An aspartate on a loop, flanked by leucine and phenylalanine, is the most distinctive residue of this site on a Flavobacteriaceae acetyltransferase. Beside it lies a helical surface that mixes charged and hydrophobic side chains.

Target: MNLNKRQQYLDLGNQLPNKHLHLDFDNHCYWRIALDNTLFARWKDVVPAPAYRNITEDQLDYVIHLLKSYLKDEQLLMEHNRISLAYREKKSL

Starting antibody Fv: VH: QVQLVQSGAEVKKPGASVKVSCKASGYTFTDYSMHWVRQAPGQGLEWVGWIKRNRGIPFYAQKFRGRVTMTRDTSISTAYMELSRLRSDDTAVYYCARTLKHNYPHVLAYWGRGTLVTVSS VL: QAVLTQPPSVSGAPGQRVTISCTGSSSINFRSGFVHWYQQLPGTAPKLLIYGDSNRPSGVPDRFSGSKSGTSASLAITGLQAEDEADYYCQSYDSSSYAVVFGGGTQLTVL

Computed backbone of the complex, before any changes:
């Protein structure tokens, strides 16, 4: 287990709510958004929880990359949230 | 059932302050943010600001910064909006509105019945 | 600054289809953001009608539908009924000012 990457993933998800104080998102929202946009699906349909233990190393690197991008790019965050919610809607896309 | 019960109508003179309350029931108060929206007679809806679910951090529309304070008392599930240095164009119905879950930001899902604030000399 | 523009009024006969447009100024990002719609019956508080562009909350009839394309969103009402006579507001979010923005409202008259 790469403890540095796991810690980075956790720290980023916990930091993001404080960077977007005008949004009502918690840490789980940011992890959901990054994971769904890495796996191109609702992530719980693809891998068991916890996701960071059950995705590939390359997928985890990409999740960390997305979380870092969300720190500075709110437009990307909001676009990726729309994509994540589309995977999860009761109604079809 | 979600209910938002607002305080009664207020009549104020210019220069005074008003504090409107919004008592919530039917849900876990700290799980949802609260918005405040006003509507002047015969006019449209105008956003005043919101107070976030975690830690109760407020954010105000630019027009009202310096005059509005939004707070809450989680022990009695009540949100408050105070508007100071009132003027006649602050005459409006003031609504509290609770969000949906945070997945869709800024959805005003449940509304109070409104509190009429009249500012007259 | 950020503005959502709606027609001030629309009208239709019972059973007809009407649409209400909502057009965002350049600072409103309809591609990545969401549009929500509210109905306000005379003398009452607004009520959520459509959220996230096209989702209906429980209890809203399926004759109400929302859509969004480019910088424009639309509320459609089919099978128009007398009780649909109300004011309708679109609402979005302006990320440049971190503010919620309402449209000016549309008065629907049922003829």
């Amino acid at each position: 287990m790469n403890l540095n990457k796991r810690q980075q993933y956790l720290d980023l998800g916990n930091q993001l709510p404080n960077k977007h104080l005008h949004l009502d998102f918690d840490n789980h929202c940011y992890w959901r958004i990054a994971l769904d946009n890495t796996l191109f699906a609702r992530w719980k349909d693809v891998v068991p929880a916890p996701a960071y233990r059950n995705i590939t190393e390359d997928q985890l690197d990409y999740v960390i990359h997305l979380l870092k991008s969300y720190l500075k790019d709110e437009q990307l965050l909001m676009e990726h949230n729309r994509i994540s919610l589309a995977y999860r809607e009761k109604k079809s896309l | 059932q979600v209910q938002l019960v607002q305080s009664g109508a207020e009549v104020k003179k210019p220069g005074a302050s008003v504090k409107v309350s919004c008592k919530a029931s039917g849900y876990t108060f700290t799980d949802y943010s609260m918005h405040w929206v006003r509507q002047a007679p015969g006019q449209g809806l105008e956003w005043v600001g919101w107070i976030k679910r975690n830690r109760g951090i407020p954010f105000y529309a630019q027009k009202f910064r310096g005059r509005v304070t939004m707070t809450r008392d989680t022990s009695i599930s009540t949100a408050y909006m105070e508007l100071s240095r009132l003027r006649s164009d602050d005459t409006a119905v003031y609504y509290c509105a609770r969000t949906l879950k945070h997945n869709y930001p800024h959805v005003l899902a449940y509304w109070g019945r409104g509190t009429l604030v009249t500012v007259s000399s | 600054q950020a503005v959502l523009t709606q027609p001030p009024s629309v009208s239709g006969a019972p059973g007809q289809r009407v649409t209400i447009s909502c057009t965002g100024s350049s600072s409103i990002n309809f591609r990545s953001g969401f549009v929500h719609w509210y109905q306000q019956l005379p003398g009452t508080a607004p009520k959520l009608l459509i959220y996230g562009d096209s989702n209906r909350p429980s209890g809203v009839p399926d004759r109400f539908s929302g859509s969004k394309s480019g910088t424009s969103a639309s509320l459609a009402i089919t099978g128009l009924q007398a009780e649909d006579e109300a004011d309708y507001y679109c609402q979005s979010y302006d990320s440049s000012s971190y503010a919620v923005v309402f449209g000016g409202g549309t008065q629907l008259t049922v003829l």

All structures and binding effects here are computed, so experiments would be needed to confirm them. Binder residues carry HC (heavy chain) or LC (light chain), and unprefixed residues belong to the target. Numbering is sequential along each chain. Each candidate is compared with the parent sequence, meaning the best design up to that point.

The first candidate is LC R31H, in CDR-L1, where arginine forms a salt bridge with E79 and a backbone hydrogen bond to R82. The edit is predicted to be neutral, so the parent sequence stays. Histidine keeps only the backbone bond, suggesting that the salt bridge adds little here.

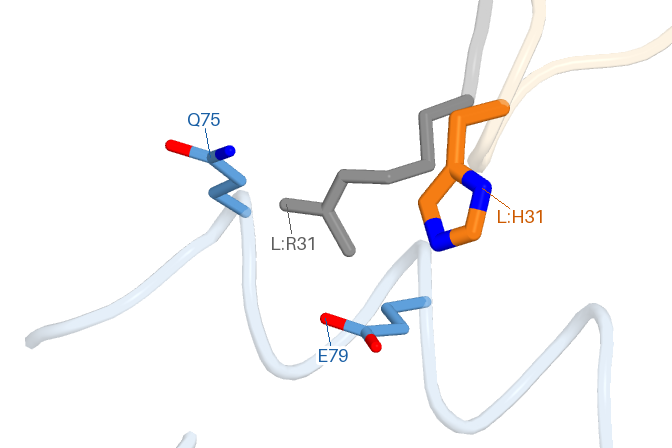
LC R31H beside Q75 and E79, with the old side chain gray, the new one orange and target residues blue. Each close-up shows one of several predicted models, with close polar atoms joined by dashes; the text counts only contacts that most of the models share.

Next is HC N103D + LC S32W. The CDR-H3 asparagine hydrogen-bonds to R32, bonds to N81 through its backbone and touches L85, while the serine rests against M78 and E79. This candidate ranks higher and becomes the parent sequence. Aspartate forms a salt bridge with R32, and tryptophan lies against E79. Charge pairing is a plausible reason, though the two edits cannot be separated.

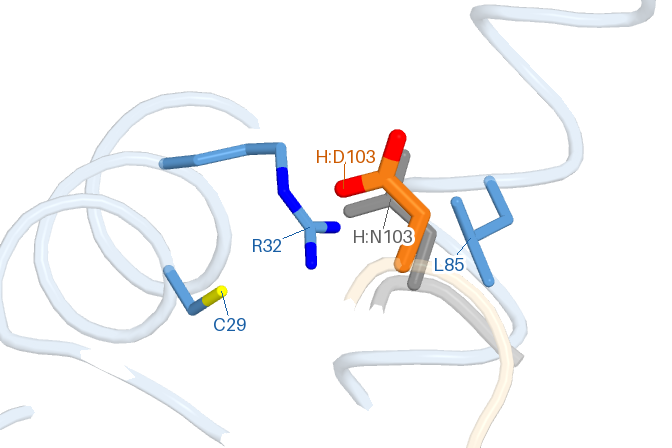
HC N103D with C29, R32 and L85.

LC G33Y replaces a glycine whose backbone hydrogen-bonds to R82. The predicted effect is positive, and the edit is carried forward. Tyrosine hydrogen-bonds to E74 and covers M78. Its ring and hydroxyl probably suit this mixed patch well enough to offset losing the salt bridge from LC D53 to R82.

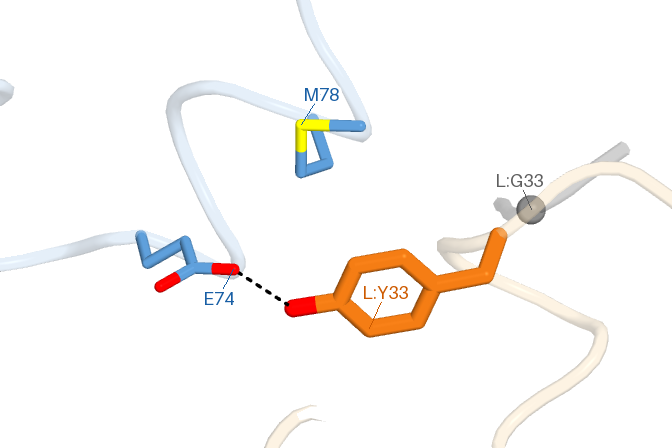
LC G33Y with E74 and M78.

In HC H106F + LC Y98K, the histidine starts out bonded to the backbone of H22, which the CDR-L3 tyrosine also touches. The pair comes out behind in the prediction and is dropped. Phenylalanine now meets L23, and lysine stays against H22. The cost could lie in the lost hydrogen bond, the lost tyrosine ring or both.

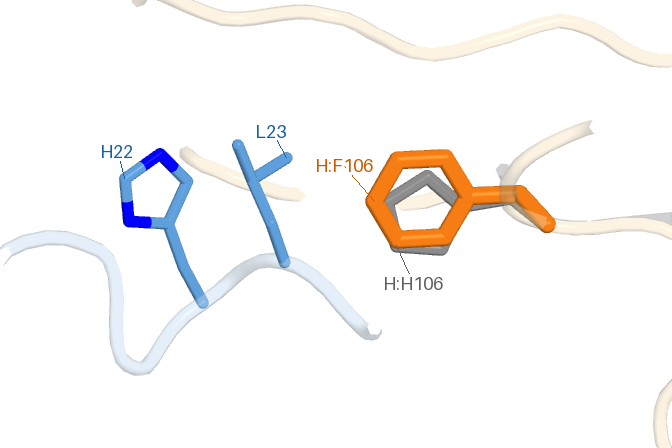
HC H106F with H22 and L23.

HC H106F + LC W32A changes that histidine along with the tryptophan, which by now hydrogen-bonds to Q75 and lies against Q75 and E79. This combination is predicted to be beneficial, and both edits enter the parent sequence. Phenylalanine contacts L23, alanine touches Q75, and LC N29 and LC S95 gain hydrogen bonds to Q75. The smaller side chain may let its neighbors approach, but the gain belongs to the pair.

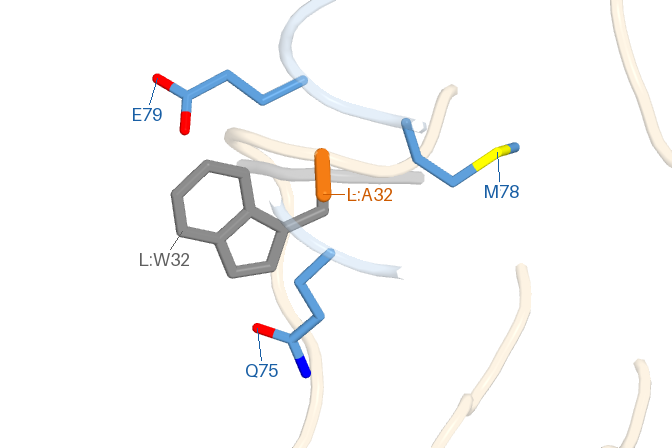
LC W32A with Q75, M78 and E79.

LC A32W + LC Y98Q alters the alanine on Q75 and the tyrosine on H22. It ranks lower and is set aside. Tryptophan reaches Q75 and E79 and glutamine still touches H22, but LC N29 loses Q75 and HC P105 loses M78. Crowding by tryptophan would fit, although glutamine may contribute.

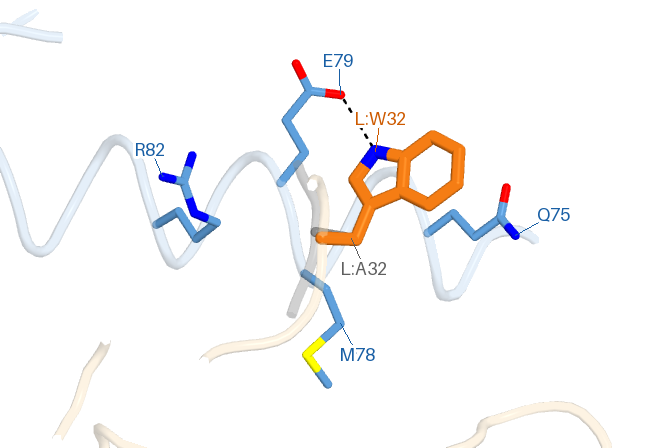
LC A32W with Q75, M78, E79 and R82.

LC Y33S swaps the tyrosine on E74 and M78 for serine. The predicted effect is strongly negative, so tyrosine stays. Serine makes no lasting target contact, presumably because it is too short to reach E74 and has no ring to lay over M78.

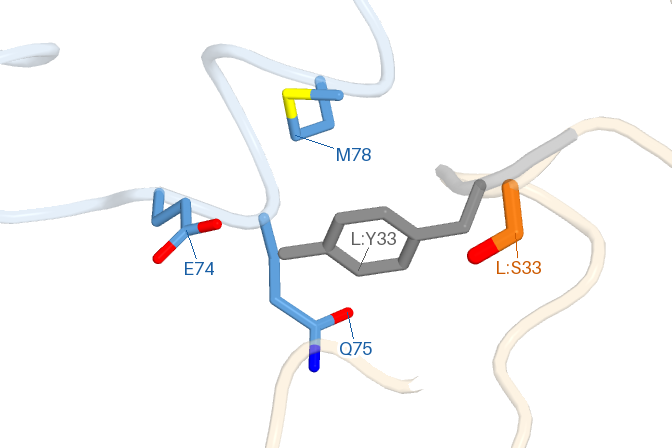
LC Y33S with E74, Q75 and M78.

HC D103Y + HC F106L replaces the aspartate that holds R32 and N81, and the phenylalanine on L23. The candidate ranks far lower and is discarded. Tyrosine touches C29 instead, and leucine only grazes H22. Losing a charge pair and a hydrophobic contact together is the likely cause.

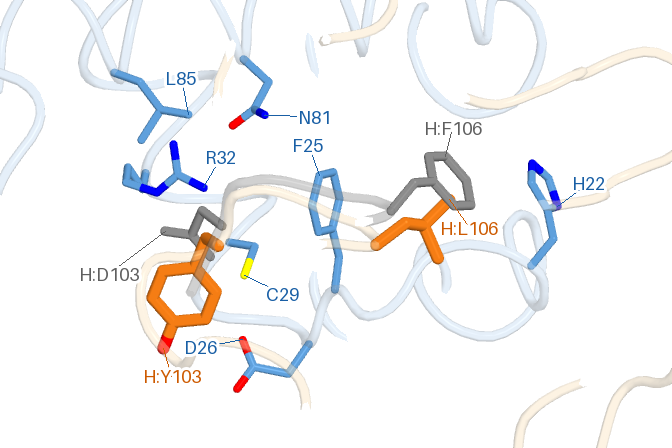
HC D103Y + HC F106L with H22, C29, R32, N81 and L85.

HC P105I edits the CDR-H3 proline that sits against M78. It is predicted to be strongly deleterious, and proline is retained. Isoleucine touches both F25 and M78, yet HC S33 loses its bond to D24, HC K52 its bond to the L23 backbone and HC F59 its contact with L21. Although other contacts to D24 appear, proline may hold a loop shape that suits the wider interface.

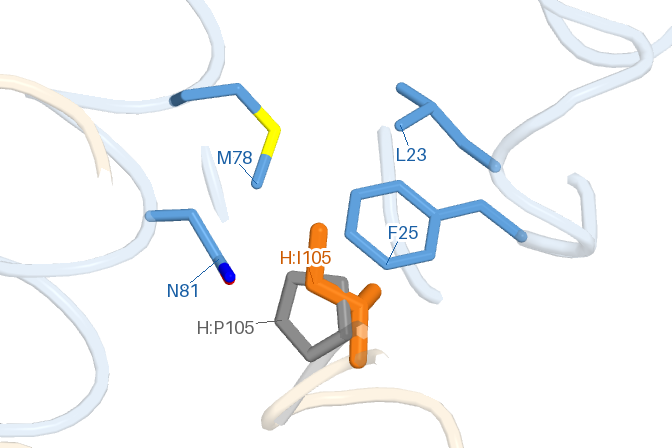
HC P105I with L23, F25, M78 and N81.

HC P105D + LC F30Q changes the same proline and a phenylalanine with no consistent target contact. The predicted effect is negative, and neither edit is kept. Aspartate leaves M78 for D24 and F25, bonding to the D24 backbone, while glutamine just brushes R82. Repulsion between the two nearby carboxylates may outweigh the new bond.

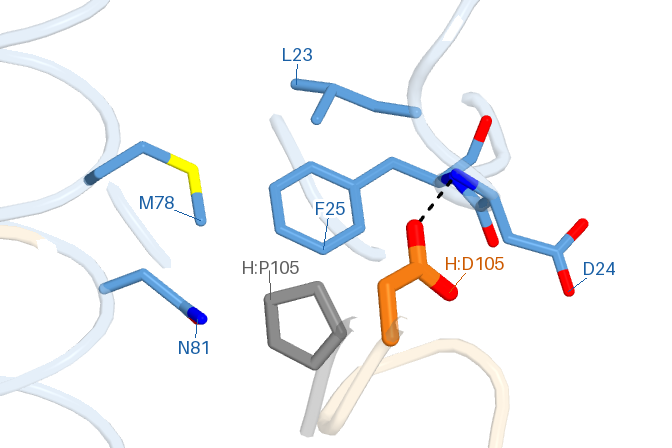
HC P105D with D24, F25 and M78.

With HC F59L + LC Y93H, the edits fall on a CDR-H2 phenylalanine against L21 and H22 and a tyrosine that skims H22 and E74. The pair ranks lower, leaving the parent sequence unchanged. Both replacements make only marginal contact with H22, and LC S95 loses its bond to Q75. Reduced packing on the target loop is a reasonable explanation.

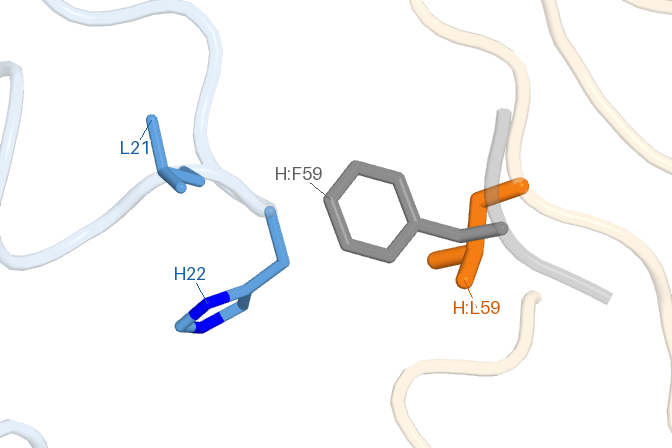
HC F59L with L21 and H22.

HC Y104R replaces the CDR-H3 tyrosine lying on L85. It comes out far behind in the prediction and is dropped. Arginine keeps L85 and adds a salt bridge to E89, so its own contacts do not explain the result. The cost may lie elsewhere, since HC D103 loses N81, HC K52 loses L23 and HC F59 loses L21.

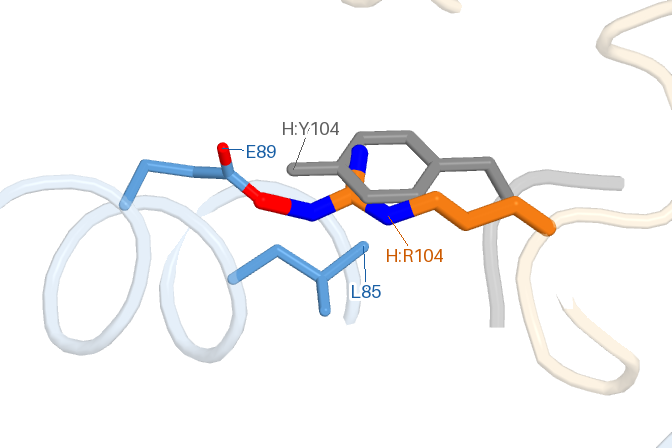
HC Y104R with L85 and E89.

In CDR-H1, HC S33K changes a serine that hydrogen-bonds to D24. The edit is predicted to be deleterious, so serine remains. Lysine lies against D24 without forming a salt bridge and bonds to the H22 backbone. Its length probably disturbs its neighbors, as HC W50 loses D24 and HC K52 loses L23.

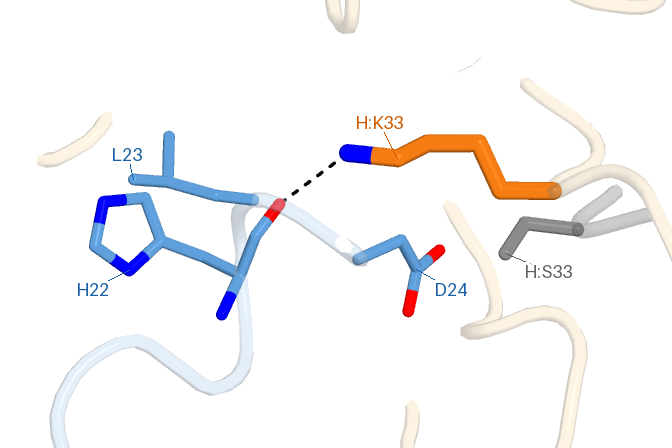
HC S33K with H22, L23 and D24.

HC D103L + LC R31S replaces the aspartate paired with R32 and the arginine contacting E79 and R82. The predicted effect is large and negative, and the parent sequence stands. Leucine touches R32 and L85 and keeps the backbone bond to N81, while serine hardly reaches the target. The missing salt bridge to R32 is a likely factor, though it is not isolated here.

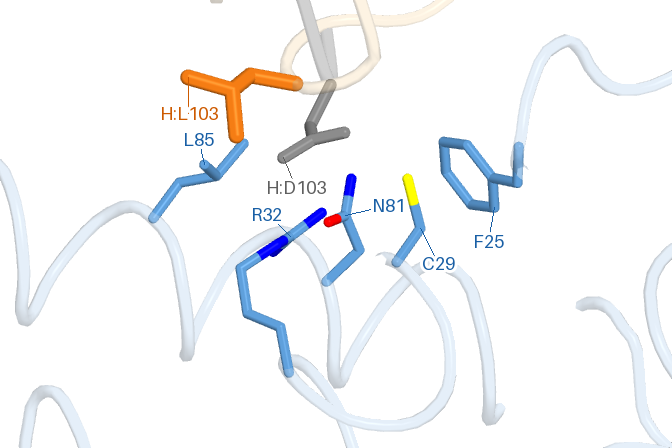
HC D103L with R32, N81 and L85.

HC W50H edits a CDR-H2 tryptophan spread over H22, L23 and D24. It comes out ahead in the prediction and becomes the parent sequence. Histidine scarcely contacts H22, but HC K52 gains packing on H22 and a salt bridge to D24, replacing the one from HC R53, and HC I57 reaches L21. The smaller ring seems to give its neighbors room to settle.

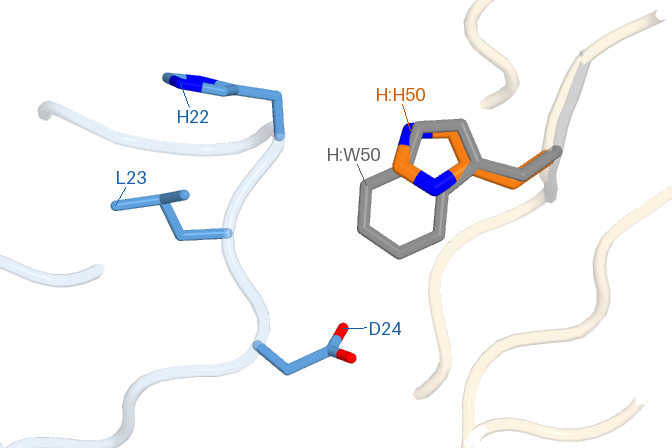
HC W50H with H22, L23 and D24.

LC A32Y changes the alanine, which now touches Q75 and M78. This candidate ranks lower, so alanine stays. Tyrosine contacts Q75 and E79, while LC N29 loses Q75 and HC P105 loses M78. The same losses accompany LC A32W, which supports crowding as the reason.

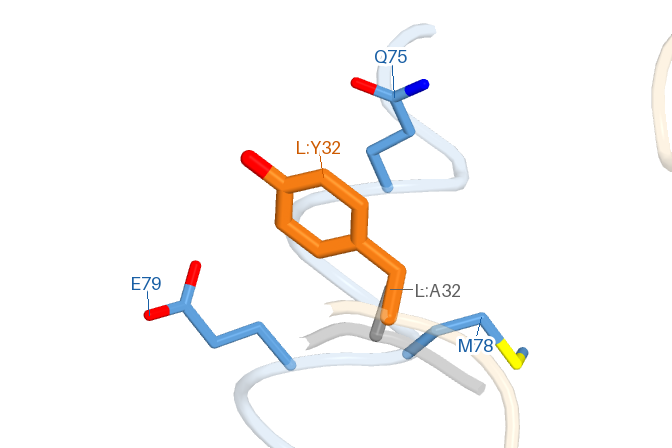
LC A32Y with Q75, M78 and E79.

HC D103G + HC P105L alters the aspartate on R32 and N81 and the proline, now on F25 and M78. The pair is predicted to be highly deleterious and is not kept. Glycine retains only the backbone bond to N81, leucine adds L23, and HC K52 loses its salt bridge to D24. Lost charge pairs and a looser CDR-H3 could both contribute, despite a new bridge from HC R53 to D26.

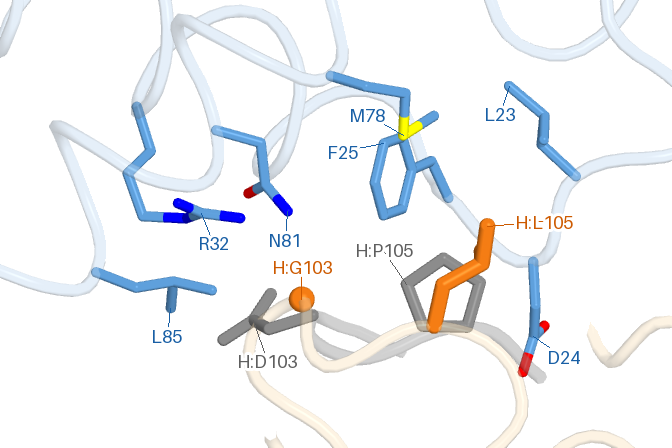
HC D103G + HC P105L with L23, F25, R32, M78 and N81.

LC N55S + LC Y98K changes a CDR-L2 asparagine bonded to E89 and K91, and the tyrosine on H22. It ranks about level with the parent sequence, which is retained. Serine makes both hydrogen bonds, while lysine has no stable contact, suggesting that the tyrosine is dispensable in this background.

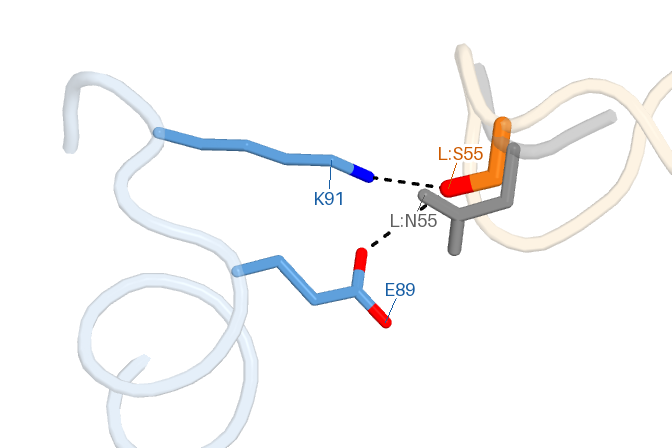
LC N55S with E89 and K91.

The best design overall carries HC W50H + HC N103D + HC H106F + LC S32A + LC G33Y, and it ranks far higher than the start in the prediction.

Its sequence: VH: QVQLVQSGAEVKKPGASVKVSCKASGYTFTDYSMHWVRQAPGQGLEWVGHIKRNRGIPFYAQKFRGRVTMTRDTSISTAYMELSRLRSDDTAVYYCARTLKHDYPFVLAYWGRGTLVTVSS VL: QAVLTQPPSVSGAPGQRVTISCTGSSSINFRAYFVHWYQQLPGTAPKLLIYGDSNRPSGVPDRFSGSKSGTSASLAITGLQAEDEADYYCQSYDSSSYAVVFGGGTQLTVL

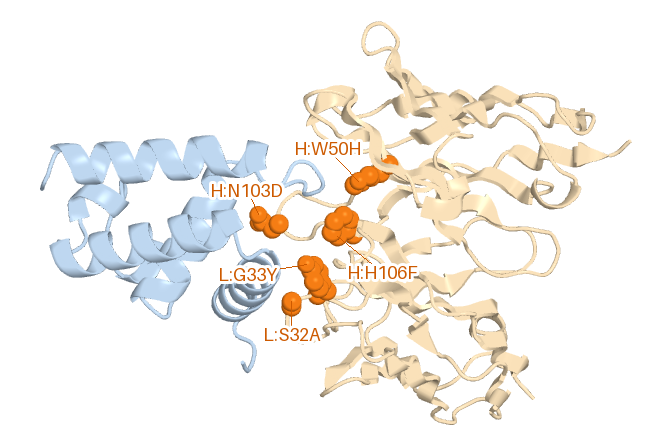
The final complex, with the target pale blue, the binder pale orange and side chains that differ from the start as orange spheres.

For this target, the predictions favor a CDR-H3 with aspartate at HC 103 facing R32, tyrosine at HC 104 on L85, and proline at HC 105 against F25 and M78. Phenylalanine at HC 106 covers L23, though it and the aspartate are only judged alongside other edits. On the light chain, the clearest preference is for tyrosine at LC 33, spanning E74 and M78, beside a small residue at LC 32. The target loop from L21 to D24 appears best served by serine at HC 33, histidine rather than tryptophan at HC 50, lysine at HC 52 and probably an aromatic ring at HC 59.

The predictions tolerate histidine at LC 31, and serine at LC 55 together with lysine at LC 98. They argue against bulk at LC 32 or HC 33, against giving up the charge at HC 103, and against replacing the proline. An extra local contact or salt bridge is not favored when neighboring residues lose their hold on the target in exchange.